Designing a nanobody against a Rhizobium toxin

Target, a toxin from Rhizobium: MSVKSRSCKLLPKARQDLEAIWRYTFETWSLQQANTYYSELIGCFPELAAGTARGRKVSGIKPDYLALACGSHFIIYKGDAQTLTIIRILHRRMNIAAHL

Starting nanobody (VHH), numbered sequentially along its chain: QVQLVESGGGLVQPGGSLRLSCAASGSIDNIDLMGWYRQAPGEQRESVASMSYFGRKPYADSVKGRFTISRDNAKNTVALQMNSLKPEDTAVYYCHAIVWRRRREPEYWGQGTQVTVSS

A model of the two together, with the target as the first chain:
């Protein structure tokens, strides 16, 4: 039953993060690699929404925010019973609290 | 359900031009990434051109200066203008879209359109 999956939306800043990651990957390597990595990142969103993947709490940020490792990035998100909200997508080397 | 329908393929002589079009239909409010891939016989599918949500338009090195991706006046439609075609451009060209949707796989592919560049 698909009734367990939450809807998923991206905050404007998270959409900007996706664009920046895609652009960086294209400029550094290739369009092929950029599109492949873009698909990998957004492929994590349905897993979070369905609950088949779950992030962890992070010190120093809001208590309802979670981080899931996906590729070379953390997907920072929160959720209630109906909606999963993607807040940011930050490189795994970044200090998460400093960039929220 | 999203459907992608390509058109505009065909046979053309070297140096010629073709214009491919891709229409996205179904319940689509926003397209995050749309573009074109191609696959020659025995090869892996490769990216040709893409257009991001914010309008950036990168190209594969092999087609830069010859191909132009654009959005047609019709909603959710993208086109690929292919000029100065070479035999090595011969491939099946696929429309590709990433459309973020509630509870759905975000990636969609068309069925492909054949482009043949031959004397």
């Amino acid at each position: 039953m698909s009734v367990k999956s939450r809807s998923c939306k991206l905050l404007p800043k998270a959409r900007q993060d996706l664009e920046a990651i895609w652009r960086y990957t294209f400029e550094t390597w290739s369009l092929q690699q950029a599109n492949t990595y873009y698909s990998e990142l957004i492929g994590c969103f349905p897993e979070l929404a369905a609950g088949t993947a779950r992030g962890r709490k992070v010190s120093g940020i809001k208590p309802d925010y979670l981080a899931l490792a996906c590729g070379s990035h953390f997907i920072i998100y929160k959720g209630d019973a109906q909606t999963l909200t993607i807040i940011r997508i930050l490189h795994r080397r970044m200090n998460i609290a400093a960039h929220l | 359900q999203v459907q992608l329908v390509e058109s505009g393929g065909g046979l053309v002589q070297p140096g010629g031009s073709l214009r491919l079009s891709c229409a996205a239909s179904g319940s689509i409010d926003n397209i995050d990434l749309m573009g074109w891939y191609r696959q020659a016989p025995g090869e892996q599918r490769e990216s040709v051109a893409s257009m991001s949500y914010f309008g950036r338009k990168p190209y594969a090195d092999s087609v830069k200066g010859r191909f132009t991706i654009s959005r047609d006046n019709a909603k959710n439609t993208v086109a690929l203008q292919m000029n100065s075609l070479k035999p090595e451009d011969t491939a099946v060209y696929y429309c590709h879209a990433i459309v973020w949707r509630r509870r759905r796989e975000p990636e969609y592919w068309g069925q492909g359109t054949q482009v043949t560049v031959s004397s």

All structures and binding changes described here are computed predictions, not experimental observations.

Step 1. D32T/E107P is predicted to be severely damaging. In the starting design, the first baseline, CDR1 residue D32 forms a salt bridge with target R15 and rests against Y38, while E107 in CDR3 hydrogen-bonds to target S39. The pair removes two carboxylates and puts a backbone-restricting proline into CDR3. No reliable complex is modelled, and neither mutation can be blamed individually.

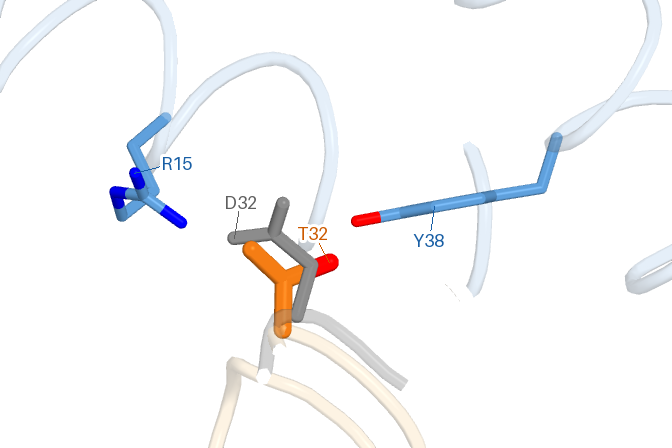
D32T near target R15 and Y38, with the variant laid onto the baseline pose and the old side chain in gray, the new one in orange and target residues in blue. Here and below, any dashes link polar atoms that lie close in one sampled model; the text follows the consensus of the predictions, so the two can differ.

Step 2. For S52W/F54Y, the prediction is heavy damage. In CDR2, S52 hydrogen-bonds to target E19 and lies against W22, and F54 covers target R15, Q16 and E19. The variant has no dependable binding pose. An indole in place of a small hydroxyl plausibly crowds this helical surface, but the tyrosine may also contribute.

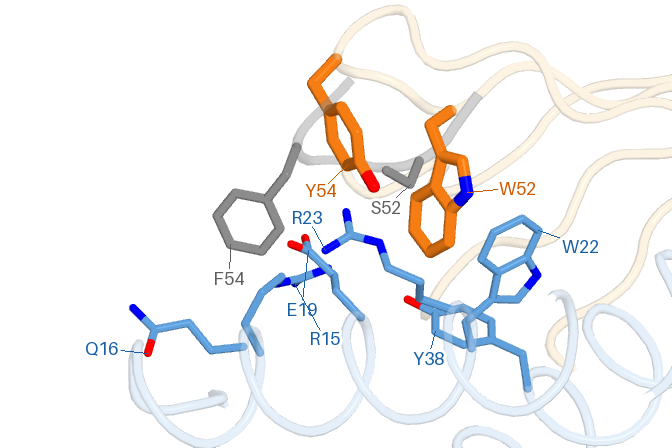
S52W/F54Y with target R15, Q16, E19, W22, R23 and Y38.

Step 3. R56T is predicted to be advantageous. The CDR2 arginine lies against target W22 and R23, bringing two positive charges close together. Threonine keeps the W22 contact, touches F26 and hydrogen-bonds to target E19. Relief of charge repulsion and the new polar bond probably explain the gain. This variant becomes the baseline.

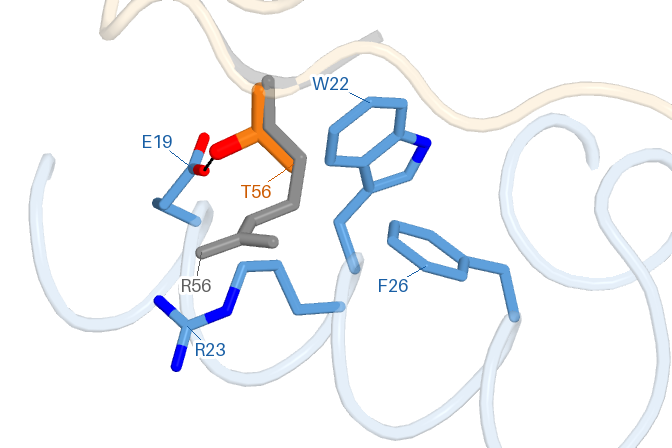
R56T with target E19, W22, R23 and F26.

Step 4. S52R/Y59F is predicted to be highly damaging. The pair replaces the CDR2 serine that sits against target E19 and W22 and strips the hydroxyl from a neighbouring tyrosine that only grazes target L31. The complex can no longer be modelled with confidence. Position 52, being more closely engaged, is the likelier cause, though this step cannot separate the two.

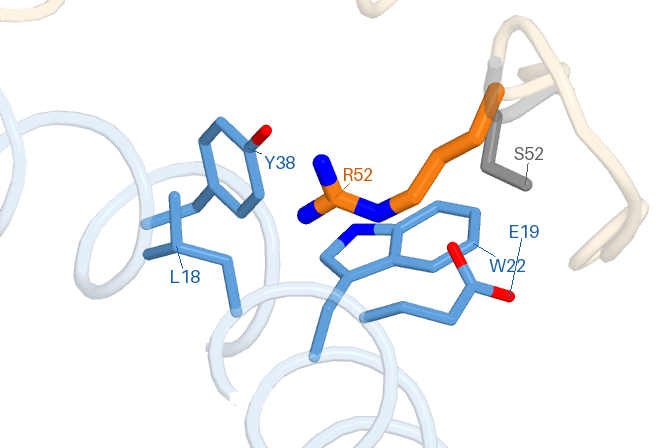
S52R, laid onto the baseline pose, with target L18, E19, W22 and Y38.

Step 5. S52R alone is also predicted to be severely damaging. Again no convincing pose emerges, so this mutation is enough to account for the preceding result. Arginine could in principle pair with target E19, but its long side chain probably does not fit where serine sits beside W22. Complementary charge is of little use without room to place it.

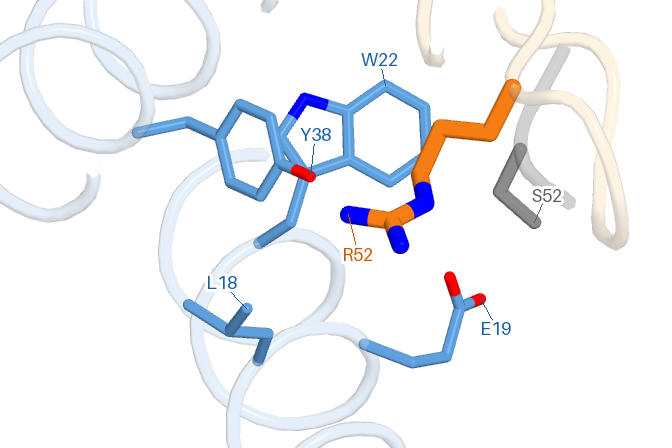
S52R with target L18, E19, W22 and Y38.

Step 6. D32E is predicted to be tolerated, with no clear gain or loss. Glutamate preserves both the salt bridge to target R15 and the contact with Y38, although binder T56 loses touch with target F26. This CDR1 site apparently accommodates an extra methylene without profiting from it. The baseline keeps D32.

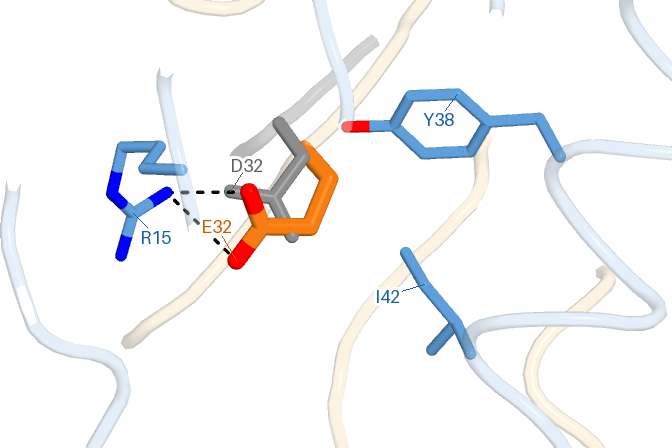
D32E with target R15, Y38 and I42.

Step 7. Severe damage is predicted for L33E/P58L. In the baseline, L33 of CDR1 contacts the target aromatics W22 and Y38, and P58 of CDR2 lies against target W22, F26 and L31. The variant yields no trustworthy pose. Placing a carboxylate against two aromatic rings is likely to be costly, but the effect of replacing the proline cannot be separated from it here.

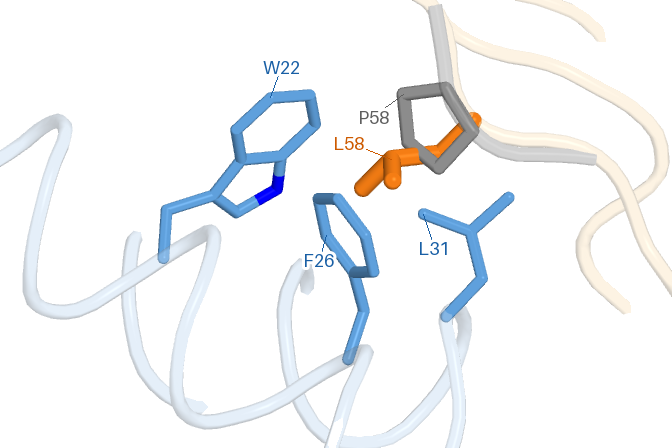
P58L, laid onto the baseline pose, with target W22, F26 and L31.

Step 8. L33A is predicted to be strongly damaging. Alanine introduces neither charge nor bulk, yet the model finds no well-defined complex. The likely explanation is that a methyl group cannot replace leucine's contacts with target W22 and Y38. Position 33 appears to need enough nonpolar volume to reach both rings.

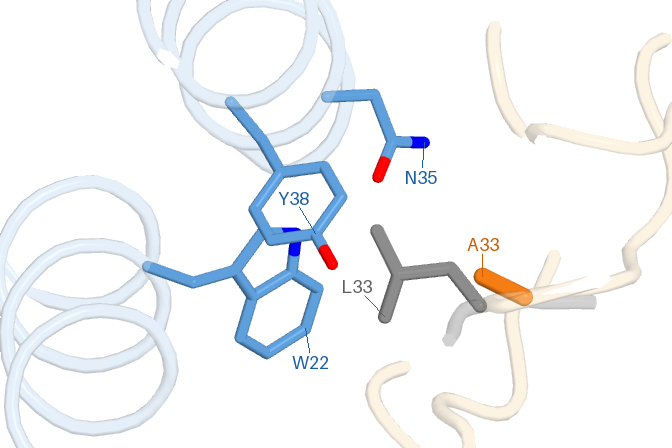
L33A with target W22, N35 and Y38.

Step 9. S52V, too, is predicted to be very damaging. Valine still touches target W22 but cannot hydrogen-bond to E19. Binder L33 and S50 both lose contact with W22, and framework Y37 loses its hydrogen bond to target N35. New contacts from binder F54 to W22 and from I98 to target S39 do not compensate. Even a modest branched side chain seems to unsettle its neighbours.

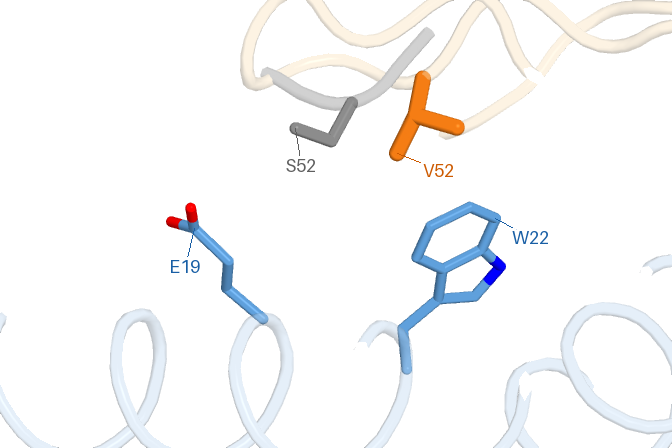
S52V with target E19 and W22.

Step 10. The prediction for I98L is that it is tolerated, leaving binding about the same. This CDR3 residue stays against target Y38 and exchanges a contact with I42 for one with S39, while binder E107 loses its hydrogen bond to S39. Either aliphatic isomer appears to serve, and the baseline retains I98.

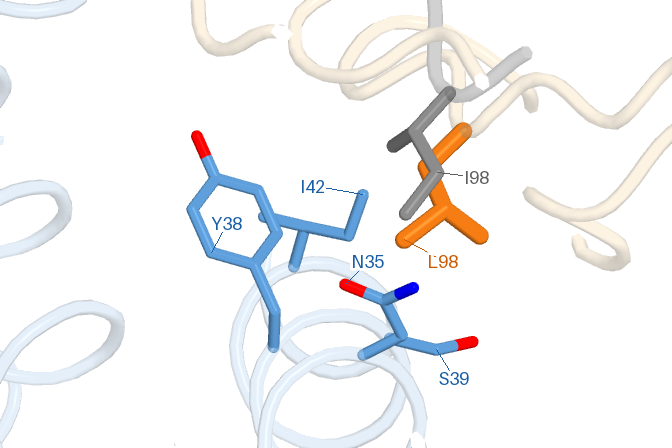
I98L with target N35, Y38, S39 and I42.

Step 11. D32L/W100L is predicted to be advantageous. L32 gives up the salt bridge to target R15, keeps Y38 and adds contacts with L10 and I42. In CDR3, L100 retains the tryptophan's contacts with target C8 and F45 and trades P46 for L10. The two leucines thus converge on a nonpolar patch where a target strand meets a helix. Better hydrophobic fit may outweigh the lost ion pair, although the credit cannot be divided. Both mutations enter the baseline.

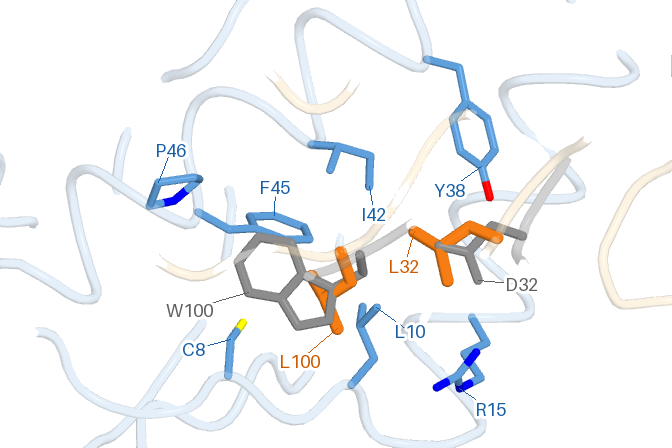
D32L/W100L with target C8, L10, R15, Y38, I42, F45 and P46.

Step 12. S50I is predicted to be severely damaging. The CDR2 serine hydrogen-bonds to target N35 and lies against W22 and L31; with isoleucine, no credible pose is obtained. Despite those nonpolar neighbours, the site probably needs a hydroxyl, a compact side chain or both, and isoleucine offers neither.

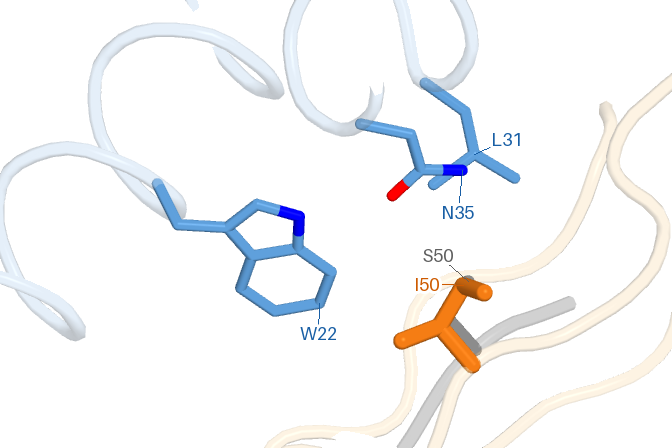
S50I with target W22, L31 and N35.

Step 13. F54W/L100A is predicted to be deeply damaging. W54 keeps target R15 and E19 but loses Q16. A100 makes no stable target contact, whereas leucine reaches C8, L10 and F45. Framework S47 also loses a hydrogen bond to the backbone of target Q32. Uncovering the nonpolar patch is a plausible cause, but the larger ring at 54 may share responsibility.

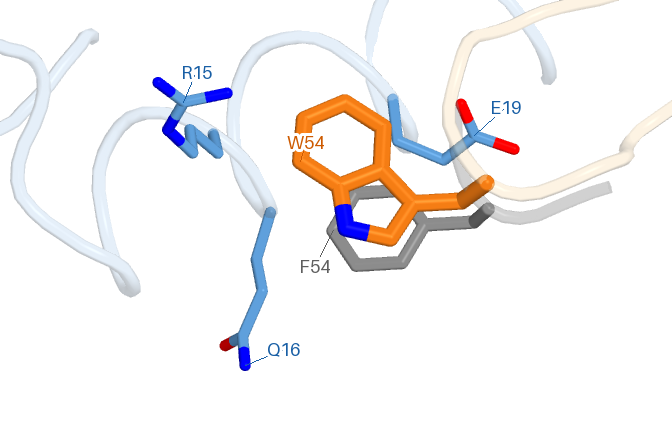
F54W with target R15, Q16 and E19.

Step 14. With S52M, the predicted effect is again severely damaging. Methionine contacts target W22 and Y38 but forfeits the E19 hydrogen bond. Binder L33 shifts from W22 to Y38, and T56 gains a hydrogen bond to target R23, while binder Y37 and S47 lose theirs to target N35 and the Q32 backbone. As with valine, extra bulk without a hydroxyl seems to disturb the surrounding interface.

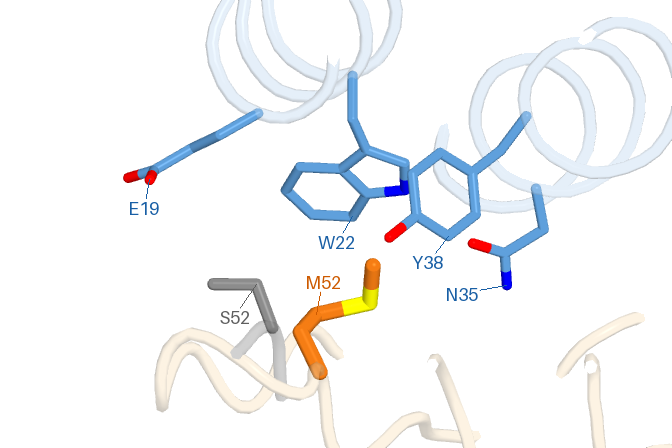
S52M with target E19, W22, N35 and Y38.

Step 15. T56S is predicted to be tolerated, with essentially no change. Serine keeps the hydrogen bond to target E19 but loses the contacts with W22 and F26, while binder L33 gains one with target Y38. This suggests that a small, uncharged hydroxyl side chain matters more here than threonine's methyl group. T56 stays in the baseline.

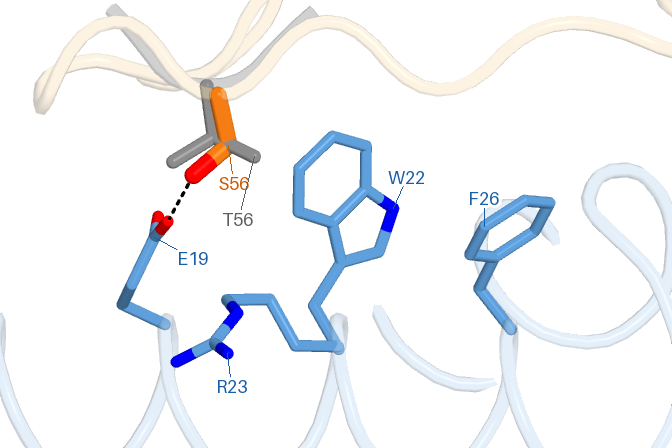
T56S with target E19, W22, R23 and F26.

Step 16. P58L on its own is predicted to be advantageous. Leucine touches the same target residues as proline, W22, F26 and L31, and may fill that hydrophobic surface more fully, although the unchanged partners leave the cause uncertain. Elsewhere, binder L33 gains contact with target Y38, R102 hydrogen-bonds to the backbone of target S5, and T56 loses F26. The mutation joins the baseline. The result points to L33E as the problem in step 7, though that step used an earlier baseline.

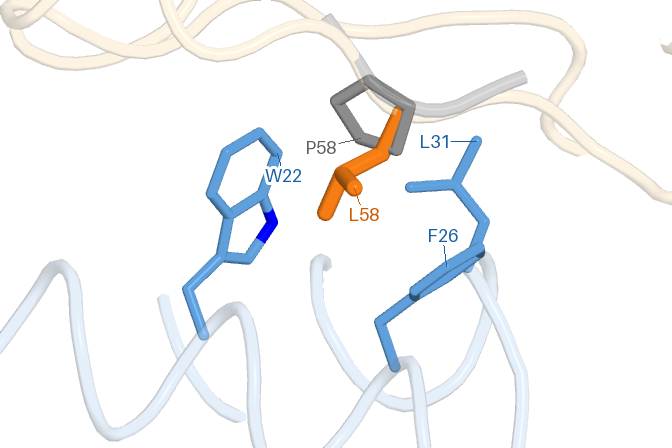
P58L with target W22, F26 and L31.

Step 17. L32F/S50T is predicted to be tolerated but neutral overall. F32 keeps target L10, Y38 and I42 and adds R15 and L18. T50 preserves the W22 contact and the N35 hydrogen bond, which isoleucine cannot form. Binder N30 gains a hydrogen bond to target R15, but S47 and R102 lose bonds to target Q32 and the S5 backbone. Gains and losses may cancel, and the baseline is unchanged.

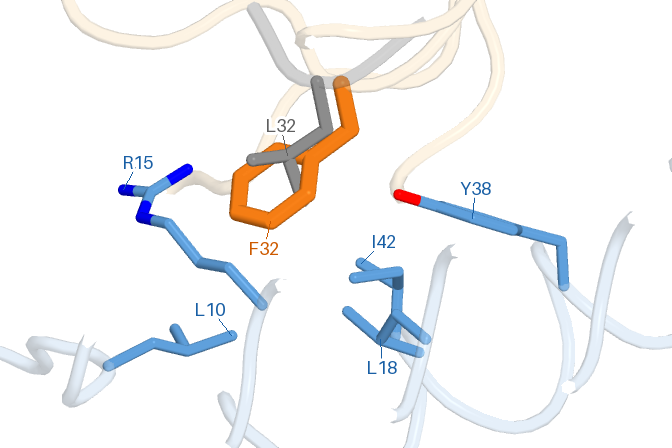
L32F with target L10, R15, L18, Y38 and I42.

Step 18. L33Y is predicted to be damaging. Tyrosine keeps target W22 and hydrogen-bonds to N35, as binder S47 now also does, but it loses Y38. Binder L32 loses contact with target L10 and Y38, and Y37 loses its own bond to N35. The larger ring seems to buy polar contacts at the expense of CDR1's hydrophobic fit, so L33 is retained.

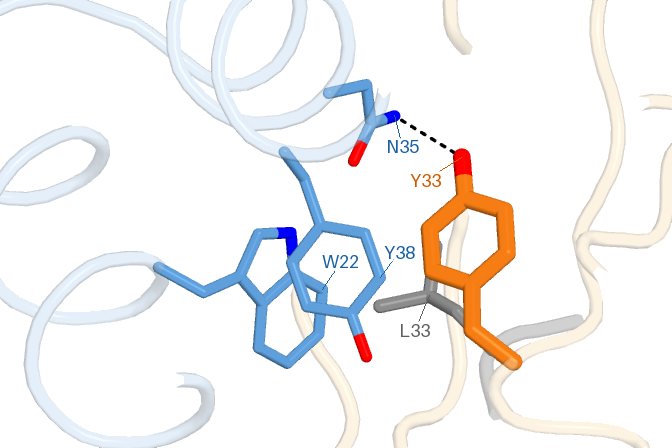
L33Y with target W22, N35 and Y38.

The best design is the baseline reached in step 16. It carries D32L/R56T/P58L/W100L, has a confidently modelled interface and is predicted to bind far better than the starting nanobody.

Final sequence: QVQLVESGGGLVQPGGSLRLSCAASGSIDNILLMGWYRQAPGEQRESVASMSYFGTKLYADSVKGRFTISRDNAKNTVALQMNSLKPEDTAVYYCHAIVLRRRREPEYWGQGTQVTVSS

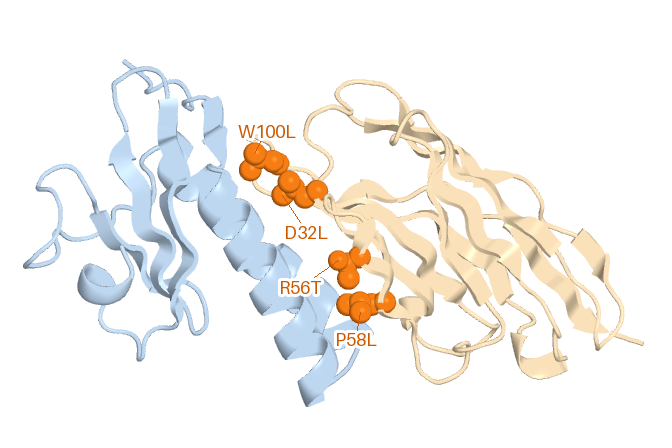
The final complex, with the target in pale blue, the binder in pale orange and the side chains that differ from the start as orange spheres.

Against this target, the predictions favor leucine-sized hydrophobic side chains on two patches. Binder L33 and L58 flank target W22, with L33 reaching Y38 and L58 covering F26 and L31. Binder L32, I98 and L100 share the surface formed by target C8, L10, Y38, I42 and F45. The salt bridge from position 32 to target R15 is dispensable when leucines occupy both 32 and 100.

Around target W22, the predictions favor small hydroxyl side chains: serine at 52 and threonine or serine at 56, bonding to target E19, and serine at 50, bonding to N35, where threonine is tolerated alongside F32. The modelled interface also keeps binder F54 over target R15, Q16 and E19, and hydrogen bonds from binder Y37, S47, R102 and E107 to target N35, Q32, S5 and S39, respectively, though none of these binder residues is mutated alone.

The predictions argue against larger side chains at 52, isoleucine at 50 and arginine at 56 beside target R23. They also disfavor alanine, tyrosine and probably an acid at 33, and suggest caution in shortening 100 to alanine.